How does an antibody grip a surface where oily side chains sit among acidic ones? That is the problem posed by this site on a DUF6894 family protein from Brevundimonas, built from helix, strands and loops. Burying hydrocarbon generally pays, while stripping water from a carboxylate has a price.

The target sequence: MPRYFFRLRDGEVIRDEDGEDLADNDAACAVALEVFTETIPSRRETLMGGGDYEVMVTNADNGQVYSVTAQGRRF

The starting antibody Fv: VH: EVQLVQSGAEVKKPGESLKISCQAFGYIFSLHKLEWIRQMPGQGLEWIGLISPIFGNINYNENFKGQATLSADKSSSTAYLQWSSLKASDTAMYFCARVSSFLEDGVIDIYWGQGTMVTVSS VL: DVVMTQTPLSLPVTPGEPASISCTSGQSLLHSNGNTYLHWYLQKPGQSPKLLIYKVSNRASGVPDRFSGSGSGTDFTLKISRVEAEDVGVYFCSQRGRNSQTFGQGTKLEIK

The predicted pose of the binder on its target:
């Protein structure tokens, strides 16, 4: 099974030290979206302050597979 | 505060099955791996296996494949250990432990439940 | 299948004296990412094990600085610079692989 590495960026970067074996890129994207959904509530202050939040997944060759981002804006 | 609360002590007869629970508090359950470890009386620690609720992966110690079954219920933040056809030699304290998530920047905190004593006797 | 061997298995110590526990693995624990997932746990009497040292030398939260870890490759050491009565218990080393974990046999530290 291919290995994937997840990275969360909220000012700081938090990355998966060991990676996870997943069936394919579609599985990795689905997991990235689930991670994103589960972690949005804890990013409330960042997003209300106008900051960015990103969940990204890369493959074992450090190739980008998927990225999902959120940004709050005040008008 | 991270906390793992396990189900109460059990007394079983040989041949019966076991299902014990580990309920998680104070963290996002699905994002962290959870493992089970047992300790026979007066002895060391034996790793049983590891479950990752968000990735769907389960990994077992080869010595317990076919006996131990790990599962997780994300909606109740509860992990389960099932053990089929208990033997007297399965008498042990059974612990769940939360393993560090990739969300934690290099700092490792591993939290253990209080343990569930399982006694198998005729 | 990484075998972890601890010495000594029993360690009587006079309060205030240093203590040292050795942990040896059957193969190198150096991961391709440069980390070594060698951890130390303390199980005090009647309690669950608690993380003491992670990744060879990093103290877990709340662990006093009299505890230190060192080593590389296959040989690792836990040191207590001055043993206190509260340090009594069984010390375990462990290694964590990708999909596995194994423990040393444990070292029972006792006050003489």

Every structure and outcome here is computed rather than measured, reflecting how a structure prediction model rates each variant's interface. Antibody residues are marked VH or VL and numbered sequentially along each chain. Each trial starts from the working design, the best so far.

## Trial 1: VH L31R

Is VH L31R, in CDR-H1, bad news for binding? Yes, the prediction is far worse. The leucine rests against target V35 and E38 on the helix, and with arginine the model cannot place the antibody reliably. Despite the nearby acid, this spot probably needs a compact hydrophobic side chain.

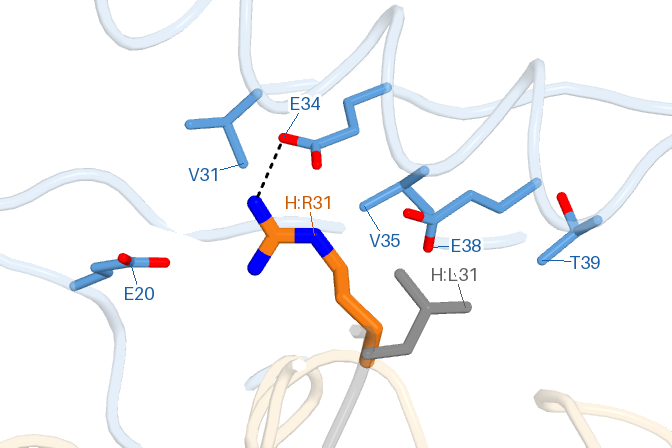
VH L31R, with the old side chain gray, the new one orange and target residues, including V35 and E38, blue. Dashes in these pictures mark polar contacts in a single prediction; the text counts only contacts that most of the models share.

## Trial 2: VH I54R

Does VH I54R, in CDR-H2, damage the interface? Yes, predicted binding suffers. Isoleucine lies against target E34 and V35, while the arginine variant has no dependable pose. A possible salt bridge seems a poor substitute for that snug fit.

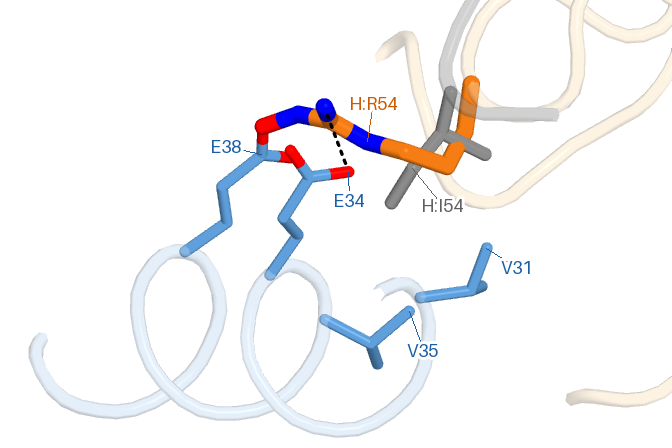
VH I54R beside target V31, E34, V35 and E38.

## Trial 3: VH N57D

Does VH N57D, in CDR-H2, favour binding or disfavour it? It strongly disfavours it in the model. Asparagine only grazes target E20 and D21. The variant's placement is uncertain, but repulsion between aspartate and those acids is a plausible cause.

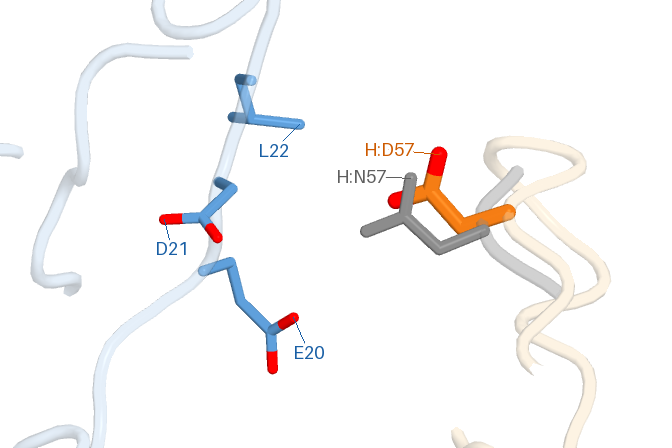
VH N57D, laid onto the earlier pose, near target E20 and D21.

## Trial 4: VH F102K

Does VH F102K, in CDR-H3, improve or worsen binding? It worsens the prediction. Phenylalanine nestles among target F6, L8, D16 and V35, and lysine leaves the pose unresolved. This mostly oily patch probably suits a ring better than a charge.

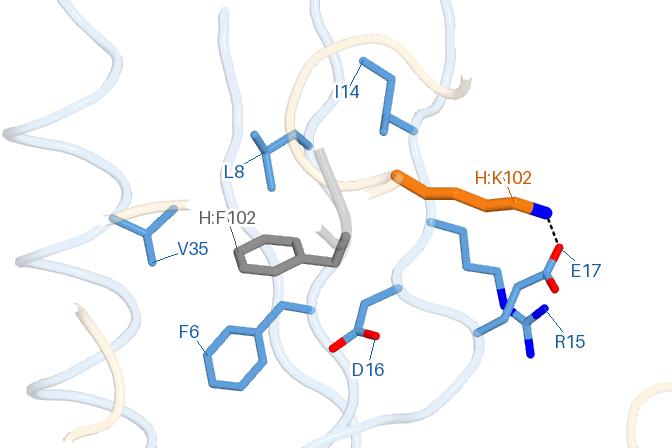
VH F102K among target F6, L8, D16 and V35.

## Trial 5: VL N35W

Is VL N35W, in CDR-L1, bad news? Neither good nor bad, according to the model. Asparagine brushes target E17, whereas tryptophan packs against it. Elsewhere, VL R98 gains a hydrogen bond to target G19's backbone and VH D105 no longer crowds target E12, but VH F102 loses target L8 and V35. These changes may cancel, and the starting sequence remains the working design.

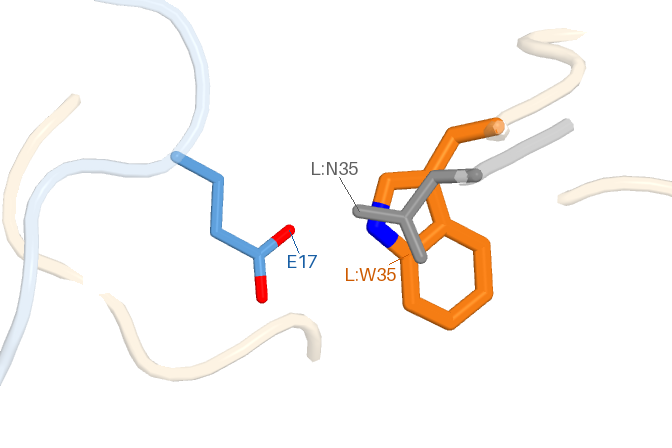
VL N35W beside target E17.

## Trial 6: VH I54Y and F55M

Do VH I54Y and F55M together damage the interface? Yes, modelled binding suffers badly. The isoleucine contacts target E34 and V35, and the phenylalanine covers target F6, E20 and V31. Their replacements yield no trustworthy pose. Disrupted CDR-H2 packing is likely, though the blame cannot be divided.

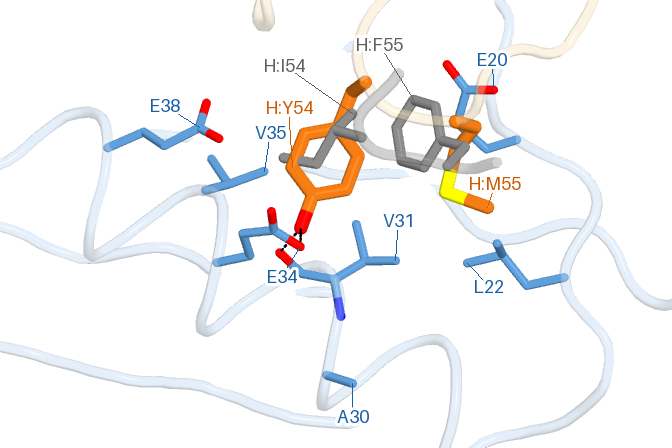
VH I54Y and F55M near target E20, V31, E34 and V35.

## Trial 7: VH I54F

Does VH I54F favour binding or disfavour it? It is predicted to disfavour it. Isoleucine's fit against target E34 and V35 again gives way to an uncertain pose. Phenylalanine is hydrophobic too, so size and shape appear to matter here.

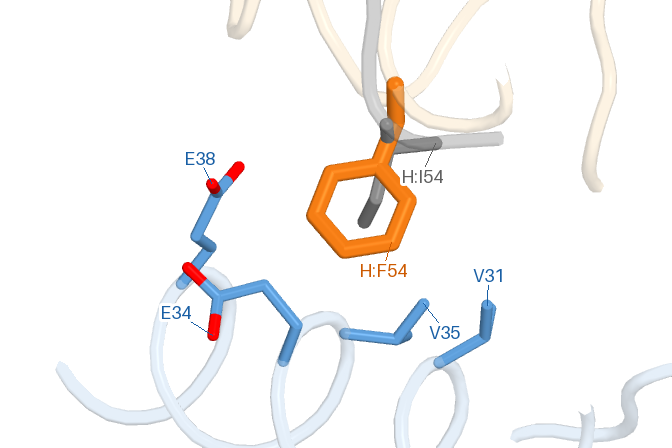
VH I54F beside target E34 and V35.

## Trial 8: VH L103T

Does VH L103T, in CDR-H3, improve or worsen binding? It improves the prediction. Leucine leans on target L8, whereas threonine makes a backbone-to-backbone hydrogen bond with target R15, which VH F102 now touches too. Threonine's branched shape favours extended backbones, perhaps helping the loop align with the target strand. Meanwhile, VH E104 replaces VH D105 as the acid near target E12. The mutation joins the working design.

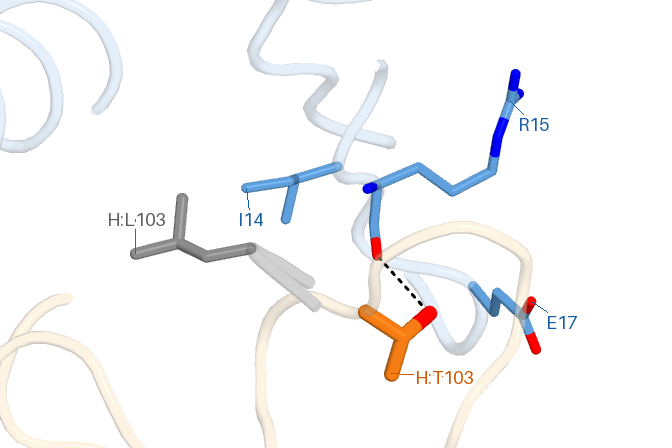
VH L103T near target I14, R15 and E17, with the old binder laid onto the new pose.

## Trial 9: VH E104K

Is VH E104K, in CDR-H3, bad news? No, it is good news for predicted binding. Glutamate sits near the similarly charged target E12, while lysine lies against that residue and forms a salt bridge. Repulsion apparently becomes attraction, and the lysine is kept.

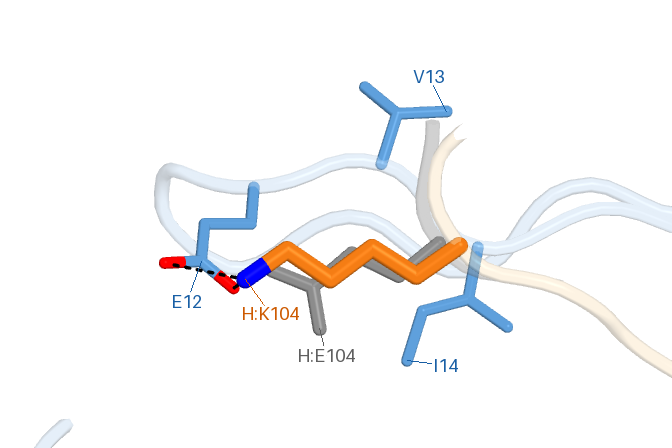
VH E104K beside target E12, V13 and I14.

## Trial 10: VH N57G and G106E

Do VH N57G and G106E damage the interface? Yes, binding is expected to suffer. Glycine gives up asparagine's hydrogen bond to target E20, present in the working design. The new CDR-H3 glutamate presses against acidic target E17, which loses its hydrogen bond with VL N35. Either mutation could be responsible, and both are dropped.

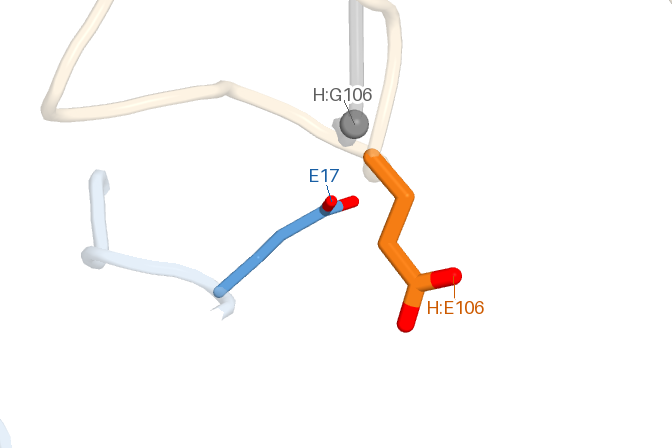
VH G106E beside target E17.

## Trial 11: VH I28S

Does VH I28S, in CDR-H1, favour binding or disfavour it? Neither, the model suggests. Packing against target E38 becomes a hydrogen bond to it, seemingly an even trade. The working design keeps isoleucine.

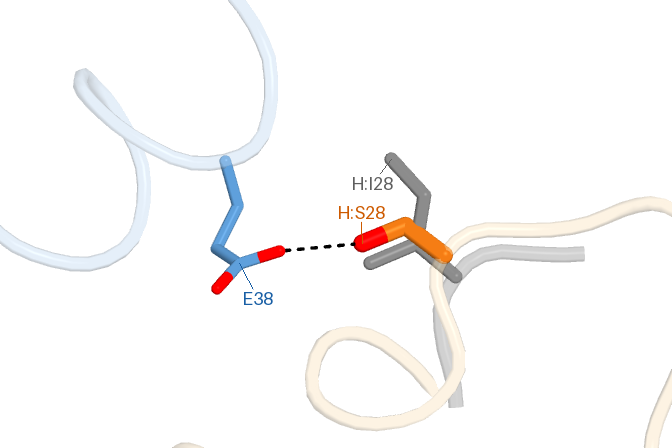
VH I28S beside target E38.

## Trial 12: VH L31Y and I54L

Do VH L31Y and I54L improve or worsen binding? They worsen it sharply in the prediction. Tyrosine leaves the old contacts with target V35 and E38, reaching target L8 and T39 and hydrogen-bonding to target R43. The new leucine holds target V35 but loses E34. Target E17 also trades its hydrogen bond with VL N35 for a backbone bond with VH S101. A poorer fit on the helix may outweigh the new contacts, though neither mutation is tested alone. Neither is kept.

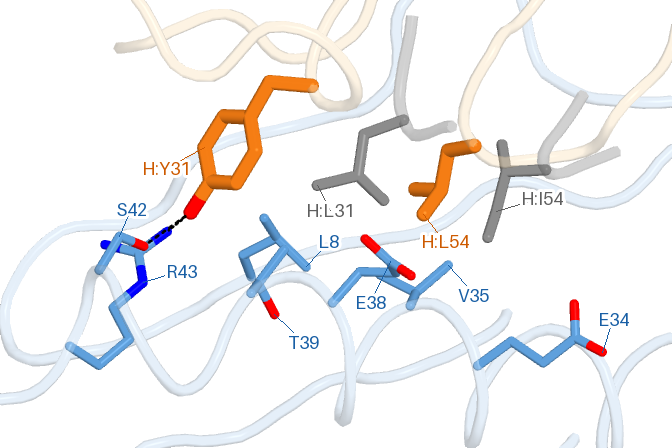
VH L31Y and I54L near target L8, V35, T39 and R43.

## Trial 13: VH N57R and VL H31R

Are VH N57R and VL H31R bad news? No, they are good news for modelled binding. VH R57 replaces a hydrogen bond to target E20 with packing and a salt bridge. In CDR-L1, VL R31 turns a glancing contact with target D18 into a salt bridge.

The surroundings adjust too. VH K33 switches its salt bridge from target E20 to D18, VH S30 hydrogen-bonds to target E38, and VH S101 pairs backbones with target E17. VH F102 lets go of target R15, and VL N35 loses its bond to target E17. Positive charge seems to suit this acidic loop. The mutations share the credit, and both are carried forward.

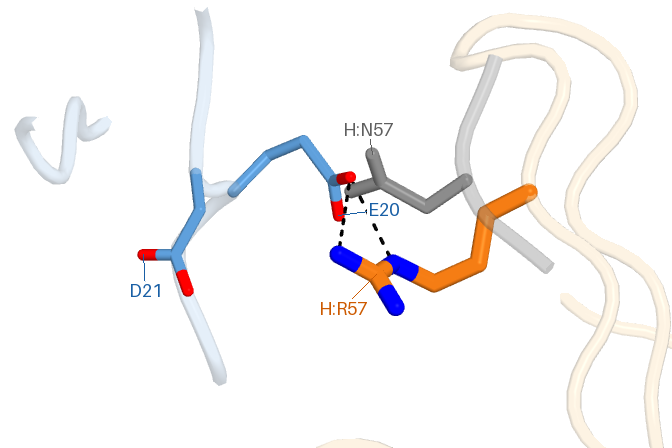
VH N57R beside target E20 and D21.

## Trial 14: VH V107K

Does VH V107K, in CDR-H3, damage the interface? No, predicted binding holds. Neither side chain makes lasting contact with the target, suggesting that added charge needs a partner within reach. Valine stays.

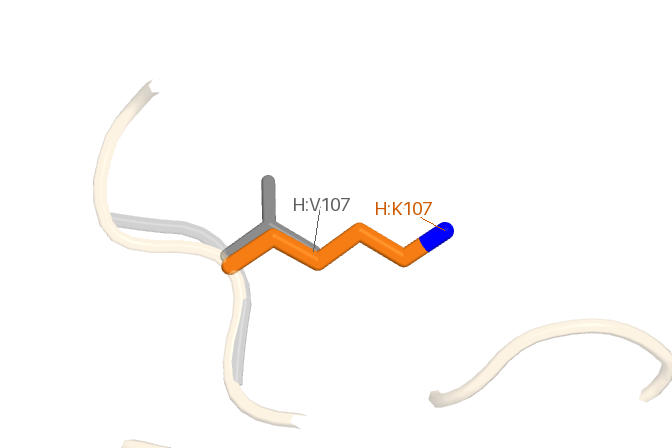
VH V107K, with no target residue close enough to draw.

## Trial 15: VH S101G

Does VH S101G, in CDR-H3, favour binding or disfavour it? The model says it disfavours it. The backbone hydrogen bond with target E17 survives, and VH F102 regains target R15, so the contacts do not explain the loss. Glycine may make the loop too flexible, and serine stays.

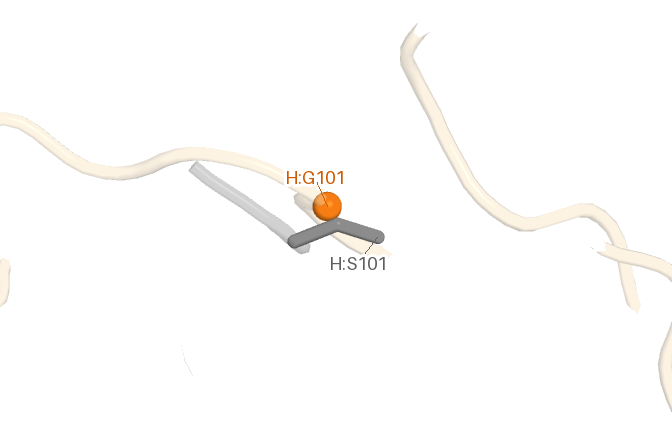
VH S101G, with no target residue drawn.

## What this target wants

The best design carries VH N57R, L103T and E104K with VL H31R. It is predicted to bind far better than the start, with a confidently modelled interface.

Its sequence: VH: EVQLVQSGAEVKKPGESLKISCQAFGYIFSLHKLEWIRQMPGQGLEWIGLISPIFGRINYNENFKGQATLSADKSSSTAYLQWSSLKASDTAMYFCARVSSFTKDGVIDIYWGQGTMVTVSS VL: DVVMTQTPLSLPVTPGEPASISCTSGQSLLRSNGNTYLHWYLQKPGQSPKLLIYKVSNRASGVPDRFSGSGSGTDFTLKISRVEAEDVGVYFCSQRGRNSQTFGQGTKLEIK

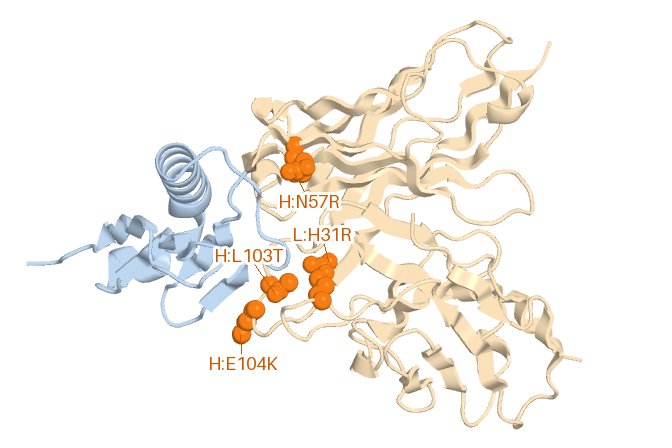
The final complex, with the target pale blue, the antibody pale orange and the mutated side chains as orange spheres.

The predictions favour a well-fitted hydrophobic centre: aliphatic VH L31 and I54 against the helix at target V35, and aromatic VH F55 and F102 around target F6. Along the target strand and adjoining loop, they favour small polar VH T103 and S101, whose backbones bond to target R15 and E17.

Around that centre, they favour positive side chains with specific partners: VH K104 for target E12 and, tested as a pair, VH R57 and VL R31 for target E20 and D18. Salt bridges from VH K33, VH K74 and VL K55 and R98 fit the pattern, though no trial tests them.

The predictions argue against charging or enlarging the central hydrophobic residues, placing acids beside the target's acidic loop, and putting glycine at VH 101. Extra positive charge out of the target's reach is expected to add little.